User: A proline in one of the target's loops, with an arginine beside it, marks this site on N-(5'-phosphoribosyl)anthranilate isomerase from Acidobacteriota. The binder is a nanobody, numbered sequentially along its chain.

Target: MTWIKICGTTNVSDALTAVDAGADAVGFVFFEGSPRKVNKETARDIVSQLPDHVEKVGVFVNPEQGQVVDTVNEVRLTATQCRLQRPANGPAEGERFYQPIRILVPLSVPLLLQDENRLRGLIADFSRVADEANRPGRPKKSNQLDTFLLDSGTPQEPGGTGKKFDWQRIAPLVQIMNKSVKVVIAGGLTPDNIAEAMRILRPWGVDVASGVEVEPGKKDPGKVRVNSSICCGLTQAGPRRYFSLAV

Starting nanobody: QVQLVESGGGLVQAGGSLRLSCAASGSISFFNSMGWYRQAPGKERELVAAIDYNYETNYADSVKGRFTISRDNAKNTVYLQMNSLKPEDTAVYYCNFGNIFYGSGTVKRYNYWGKGTPVTVSS

Structure prediction before any mutation:
Amino acid sequence: MTWIKICGTTNVSDALTAVDAGADAVGFVFFEGSPRKVNKETARDIVSQLPDHVEKVGVFVNPEQGQVVDTVNEVRLTATQCRLQRPANGPAEGERFYQPIRILVPLSVPLLLQDENRLRGLIADFSRVADEANRPGRPKKSNQLDTFLLDSGTPQEPGGTGKKFDWQRIAPLVQIMNKSVKVVIAGGLTPDNIAEAMRILRPWGVDVASGVEVEPGKKDPGKVRVNSSICCGLTQAGPRRYFSLAV
Amino acid sequence: QVQLVESGGGLVQAGGSLRLSCAASGSISFFNSMGWYRQAPGKERELVAAIDYNYETNYADSVKGRFTISRDNAKNTVYLQMNSLKPEDTAVYYCNFGNIFYGSGTVKRYNYWGKGTPVTVSS
């Protein structure tokens, strides 16, 4: 069963349309420069009107110290998607979320495809993750990252670009990752191309923003419904949950 | 607990090259960043180059085109290849390692610094 995220929601009507269409998650953008950015007060108002079973994902780029935890707790988010572009300055300190949350770890496909050494390095990294997951007697740490989002974002155009990436070229990495982690595909997905992306990559989930919009920050209800229908029609395996390991 | 071991500094003539290495050991999160900072006498510590778990790089303007940062995740090691060195590059170079751990109801951020390796570029 494919996990469906509709990202870049800016108003309650669009968020409810996504949920009614069968989205498992809705996303809110909290970084400057995005046409889909919302403030915490707007996001909190939307989140308060959504069902508890729907994940509420906050999207951040180079957040300030404390920003992620403060935003998660004030908005009542259930998950985060953060890009870090440089080492943190100063000593790290403990931060506390109001509840356990899902961490979506972004990987920039355009950057990986520009440099075969980077791509091979990451394949090697996930081969080690897959080997470790299959070894008996080594318990998984409770805070291990297990959900990764492949997107078309770059430091110049973080998220929501409306451009797809070369699925065939990234497929070897996704194949290795699928052995041990949850893979979410984002970037340029539309009702017209999402079936092909799912066929090639066989992801755990999909993330759609501009591909189901009338204009930036405003969803097209018809496209949202068609997108969800295509995803449901392609996946007929077992009961759907936000953790699909329960088959 | 992360321990950092820096190497590769020294004395070099202008136009020369050096390669810095920094090996990290201990509790290493996949979600991490590695970088190099430098501090000349009487100046603030400044970023030189950084590379994150997504292999995204960031360089100070003063080193772009001359310095290259890279990482080997199997060895938890970051490298800084410094070419076309100038006297202005003279400083103590510090390795920086940033871990982020996400757990039940908490996020722990740990930021570690090496002891520094001196680099002197003579005319």
């Amino acid at each position: 069963m494919t996990w469906i995220k509709i990202c870049g929601t800016t108003n309650v009507s669009d968020a409810l349309t996504a949920v009614d269409a069968g989205a498992d998650a809705v996303g809110f953008v909290f970084f400057e420069g995005s046409p889909r950015k919302v403030n915490k007060e707007t996001a909190r108002d939307i989140v308060s009107q959504l069902p508890d079973h729907v994940e509420k994902v906050g999207v951040f780029v180079n957040p300030e110290q404390g920003q992620v935890v403060d935003t998660v707790n004030e908005v009542r988010l259930t998950a985060t998607q953060c890009r870090l572009q440089r080492p943190a300055n100063g000593p790290a300190e403990g931060e506390r979320f109001y509840q356990p949350i899902r961490i979506l770890v972004p990987l920039s496909v355009p950057l990986l495809l520009q440099d075969e050494n980077r791509l091979r390095g990451l394949i090697a990294d996930f081969s080690r993750v897959a080997d470790e997951a299959n070894r008996p007697g080594r318990p998984k740490k409770s805070n291990q990252l297990d959900t990764f989002l492949l997107d078309s974002g770059t430091p110049q155009e973080p998220g929501g670009t409306g451009k797809k990436f070369d699925w065939q070229r990234i497929a070897p990495l996704v194949q290795i990752m699928n052995k041990s982690v949850k893979v979410v595909i984002a970037g340029g997905l539309t009702p017209d191309n999402i079936a092909e992306a799912m066929r090639i990559l066989r992801p755990w989930g999909v993330d759609v923003a501009s591909g189901v919009e009338v204009e930036p920050g405003k969803k097209d209800p018809g496209k949202v419904r068609v997108n969800s229908s295509i995803c449901c029609g392609l996946t007929q395996a077992g009961p759907r949950r936000y953790f699909s390991l329960a088959v | 607990q992360v321990q950092l071991v820096e190497s590769g500094g020294g004395l070099v003539q202008a136009g020369g090259s050096l390669r810095l290495s920094c090996a990290a050991s201990g509790s290493i999160s996949f979600f991490n960043s590695m970088g190099w900072y430098r501090q000349a006498p009487g100046k603030e510590r400044e970023l030189v180059a950084a590379i994150d778990y997504n292999y995204e790089t960031n360089y100070a303007d003063s080193v772009k085109g001359r310095f290259t940062i890279s990482r080997d995740n199997a060895k938890n090691t970051v490298y800084l290849q410094m070419n076309s060195l100038k006297p202005e590059d003279t400083a103590v170079y510090y390795c920086n390692f940033g871990n982020i751990f996400y757990g039940s109801g908490t996020v722990k951020r740990y930021n570690y610094w090496g002891k520094g390796t001196p680099v002197t570029v003579s005319s």

How do they meet?

Advisor: The proline, target P87, lies against binder S33 in CDR1. CDR2 covers the target strand around L107, and CDR3 reaches target F97. Every structure and binding effect here comes from a prediction model's assessment of the interface, not from measurement.

User: What does E56→M in CDR2 do?

Advisor: It is predicted to stabilize the complex greatly. Glutamate forms a salt bridge with target R83 and touches L111 and P155. Methionine gives up the charge but lies against all three, plus Q85 and T154, while binder N54 gains a hydrogen bond to R83. A flexible nonpolar chain seems to suit this partly hydrophobic patch. The variant becomes the parent sequence.

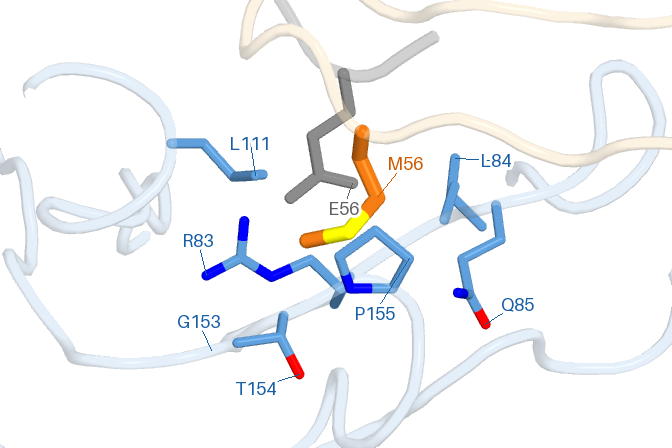
E56→M near target R83, L111 and P155, with the old side chain gray, the new one orange and target residues blue. Each close-up shows one of several predicted models, with close polar atoms joined by dashes; the text follows the consensus of the predictions, so the two can differ.

User: And Y55→W in CDR2 with G105→E in CDR3?

Advisor: The predicted effect is positive. Tryptophan keeps tyrosine's contacts with target L112 and R118. Position 105 trades a backbone hydrogen bond with target F97 for a salt bridge with target R96. The binder also shifts, so the gain cannot be assigned to either edit. Both enter the parent sequence.

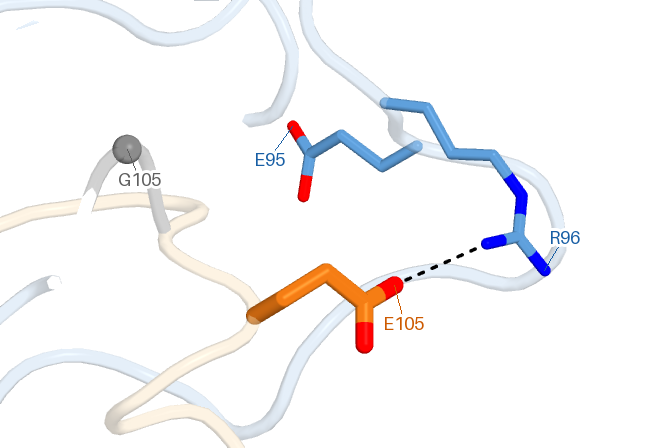
G105→E near target E95 and R96, with the old binder overlaid on the new pose.

User: How about G35→R in CDR1?

Advisor: This variant is a poorer predicted binder. Glycine only grazes target P87, whereas arginine presses against it. The binder moves, and its A50 loses target R86, so the extra bulk may disturb the fit around this loop. G35 stays.

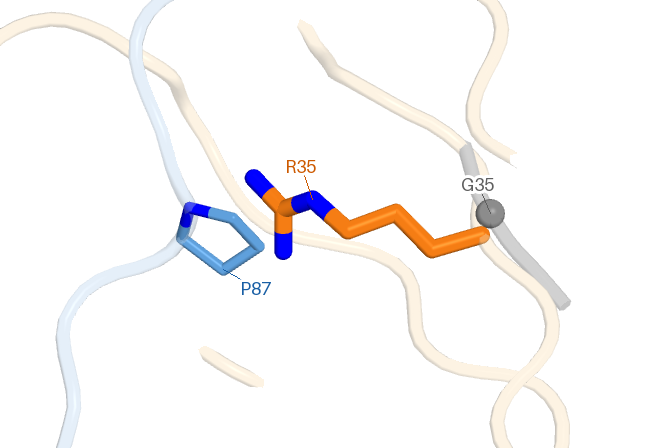
G35→R beside target P87.

User: What happens with M56→S?

Advisor: It is predicted to destabilize the complex severely. Methionine spans target R83, Q85, L111, T154 and P155, while serine just brushes three of them and the pose changes. Taken with glutamate, this suggests the position needs both length and nonpolar character. Methionine remains.

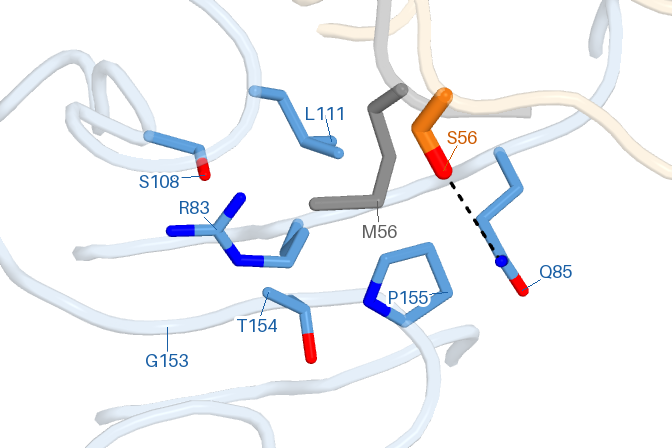
M56→S among target R83, Q85, L111, T154 and P155.

User: What about G98→D in CDR3?

Advisor: The predicted effect is negative. Aspartate turns a faint contact with target P87 into a firm one and hydrogen bonds to the A88 backbone. Yet the binder shifts and loses contacts with target R86, F126 and V129. The local gains may not repay that rearrangement, and the edit is dropped.

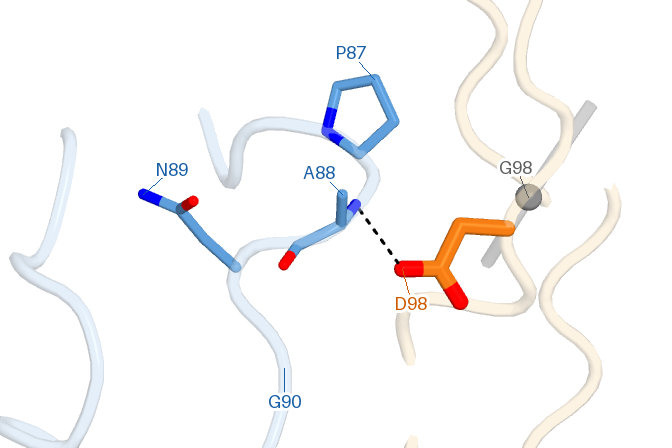
G98→D beside target P87 and A88.

User: And Y110→D, also in CDR3?

Advisor: This gives a better predicted binder. Tyrosine has no consistent target contact, and aspartate only skims P87, so the benefit is probably indirect. In the altered pose, binder framework residue Y37 hydrogen bonds to target R86 and rests on A88, and binder F31 regains target V105, although some other contacts go. D110 joins the parent sequence.

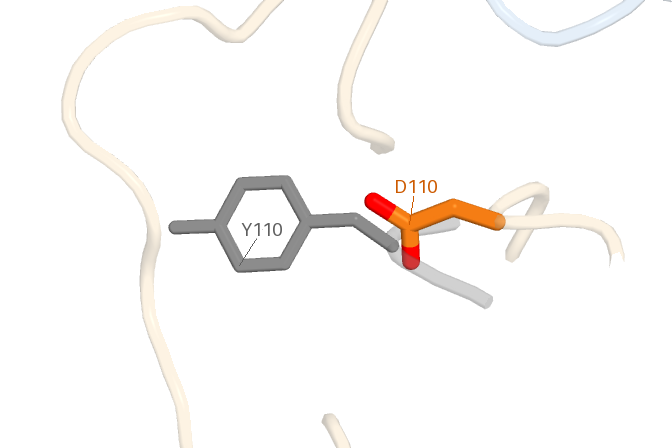
Y110→D, with no target residue near enough to be drawn.

User: What does N96→D do at the base of CDR3?

Advisor: It is predicted to destabilize the complex. Asparagine lightly touches target P87 and A88. Aspartate sits more firmly on P87, but binder I100 loses its contacts with R86 and P87. A charge against the nonpolar proline ring may be unfavorable. Asparagine is kept.

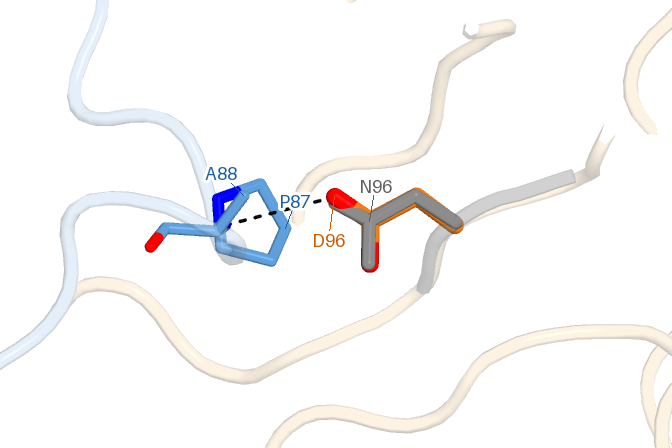
N96→D next to target P87 and A88.

User: How does N54→L in CDR2 fare?

Advisor: The variant is a much poorer predicted binder. Asparagine lies against target L107 and S108 and hydrogen bonds to the S108 backbone. Leucine, with no polar side-chain group, retains only L107. The pose shifts and binder Y37 loses target R86 and A88, suggesting that the hydrogen bond helps position the nanobody. N54 stays.

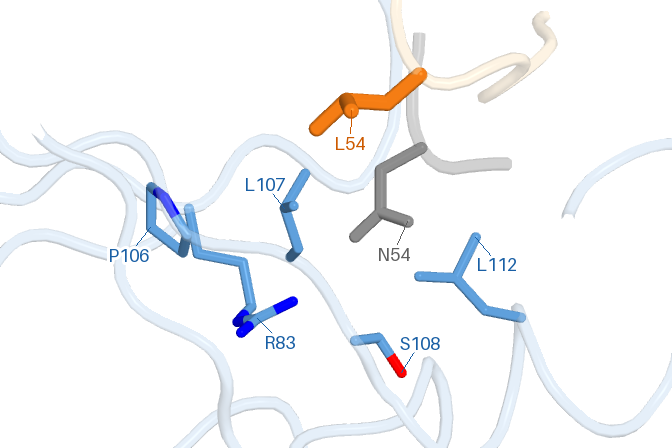
N54→L along target L107 and S108.

User: And I100→E in CDR3?

Advisor: The predicted effect is strongly negative. Isoleucine covers target Q85, R86 and P87, and its backbone hydrogen bonds to Q85. Glutamate keeps just a trace of contact with Q85 and forms no salt bridge with R86. The loop appears to favor a nonpolar partner here, so the parent sequence keeps isoleucine.

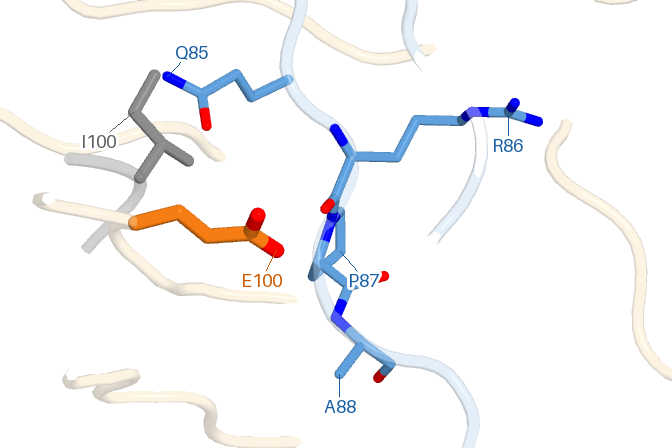
I100→E beside target Q85, R86 and P87.

User: What about S33→Y in CDR1 together with W55→Y?

Advisor: The pair is predicted to destabilize the complex greatly. Position 33 still meets target P87, and position 55 still meets L112 and R118, but binder Y37 loses target R86 and A88. Tyrosine at 33 might crowd the loop, though the two edits cannot be separated. Neither is carried forward.

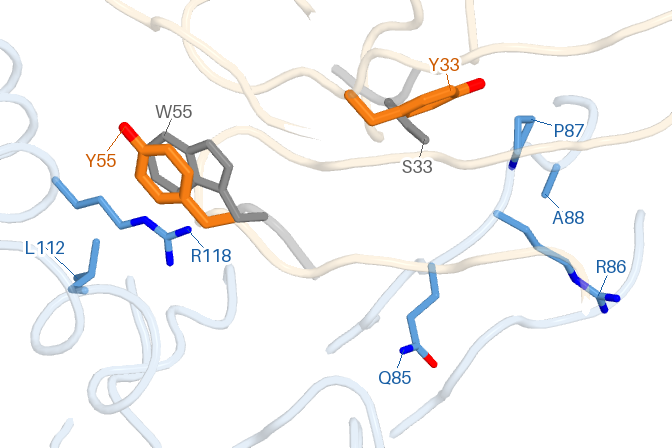
S33→Y and W55→Y with target P87, L112 and R118.

User: What does F97→I do in the binder's CDR3?

Advisor: It makes a poorer predicted binder. Both side chains only graze target P87. Binder F31 loses target V105, while binder E105 regains its salt bridge with target R96. These contacts offer no clear explanation, and phenylalanine remains.

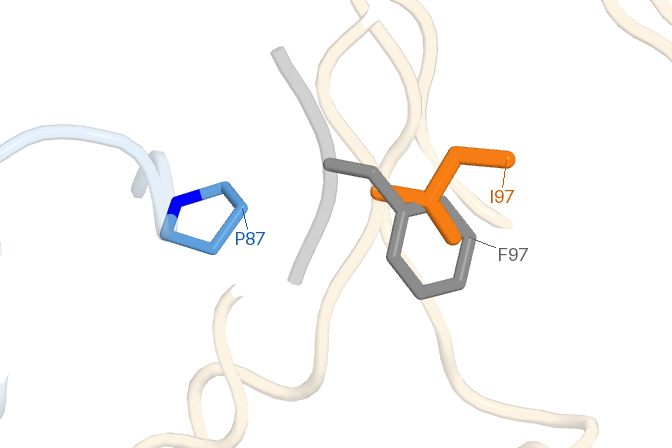
F97→I near target P87.

User: How about Y53→D in CDR2?

Advisor: The predicted effect is large and negative. Tyrosine lies across target V105 and L107 and hydrogen bonds to the P106 backbone. Aspartate hardly reaches V105, and binder W55 and F101 lose target L112 and V105, respectively. A short, charged side chain is probably a poor cover for this hydrophobic strand. Y53 stays.

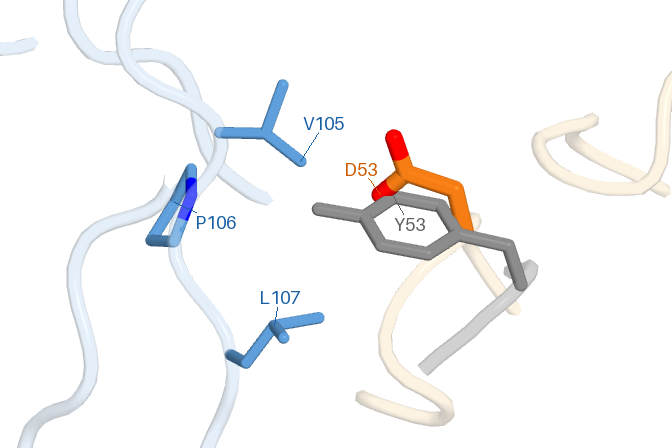
Y53→D over target V105, P106 and L107.

User: And G103→D in CDR3?

Advisor: It is predicted to destabilize the complex. Glycine sits loosely by target F97, I101 and I103, whereas aspartate contacts and hydrogen bonds to target N143. Binder Y37 loses its hydrogen bond to target R86, A50 leaves R86, and Y53 leaves target V105. Those losses may outweigh the new bond. Glycine is retained.

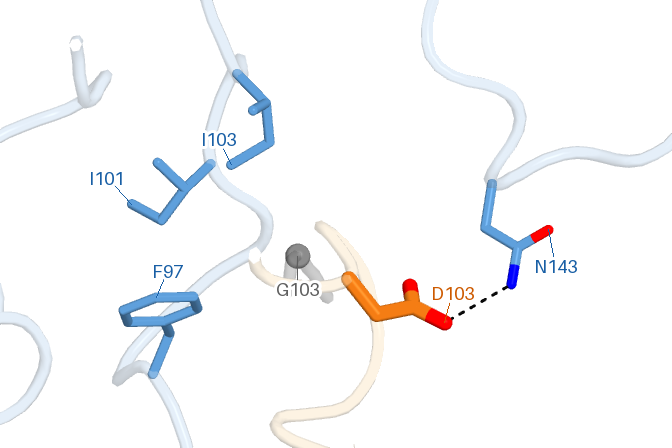
G103→D among target F97, I101, I103 and N143.

User: What happens with A50→R in CDR2 and R109→S in CDR3?

Advisor: The variant is a poorer predicted binder. Alanine simply rests on target R86. Arginine adds hydrogen bonds to target N62 and the L84 and Q85 backbone, but brings a positive charge near R86, which loses contacts with binder Y37, L47 and I100. Serine at 109 forfeits arginine's hydrogen bond to the target A88 backbone. Either edit could be responsible, and neither is kept.

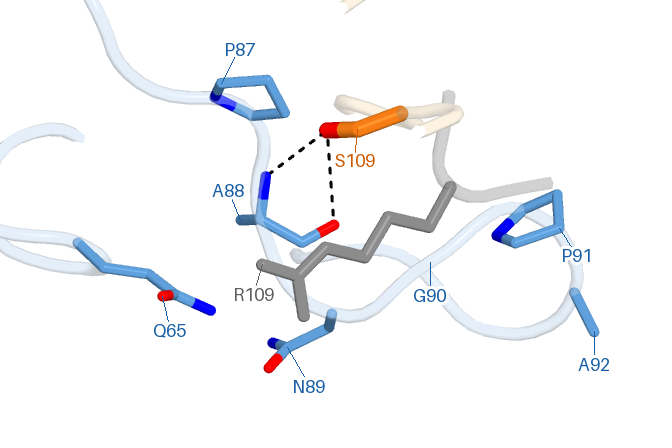
R109→S near target P87, A88, G90 and P91.

User: What about T106→D in CDR3?

Advisor: The predicted effect is negative. Threonine brushes target R96, while aspartate hydrogen bonds to target S142. Binder I100 loses its backbone hydrogen bond to target Q85, which may be the more valuable one. The parent sequence is unchanged.

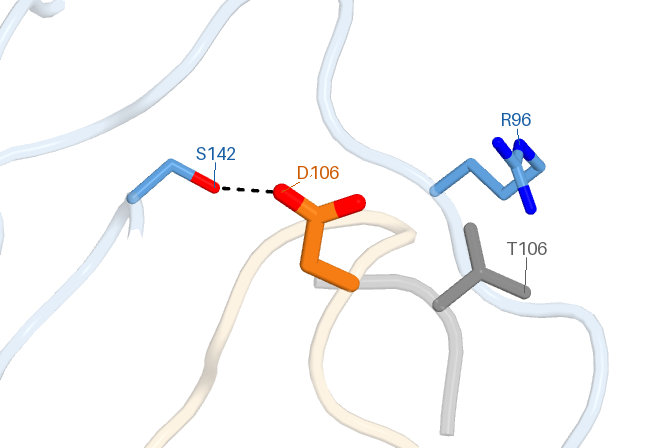
T106→D near target R96 and S142.

User: Which design is best overall?

Advisor: The one carrying Y55→W, E56→M, G105→E and Y110→D. It is a far better predicted binder than the start, and its modelled interface is confident.

Final nanobody: QVQLVESGGGLVQAGGSLRLSCAASGSISFFNSMGWYRQAPGKERELVAAIDYNWMTNYADSVKGRFTISRDNAKNTVYLQMNSLKPEDTAVYYCNFGNIFYGSETVKRDNYWGKGTPVTVSS

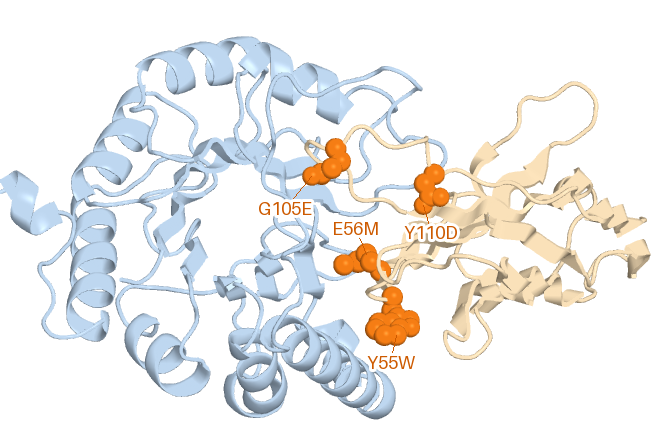
The whole final complex, with the target pale blue, the binder pale orange and side chains that differ from the start as orange spheres.

User: So what does this target want from a binder?

Advisor: The predictions favor three features. The first is a long nonpolar side chain at binder position 56, reaching target R83, L111 and P155. The second is cover for the target strand from V105 to S108, with an aromatic residue at binder 53 and a hydrogen-bonding asparagine at 54, helped by F31 and F101. The third is a close fit around the target loop from Q85 to A88, with hydrophobic binder I100 against it and Y37 hydrogen bonding to R86.

They also favor aspartate over tyrosine at 110, probably indirectly. W55 and E105 are supported only as a pair, and the E105 salt bridge does not persist in the final model.

The predictions argue against shortening residue 56, placing acids at 53 or 100, and adding bulk or charge against target P87 from binder positions 35, 96 or 98. New hydrogen bonds from aspartates at 98, 103 and 106 all come with poorer predicted binding, so weigh each added contact against what the rest of the interface loses.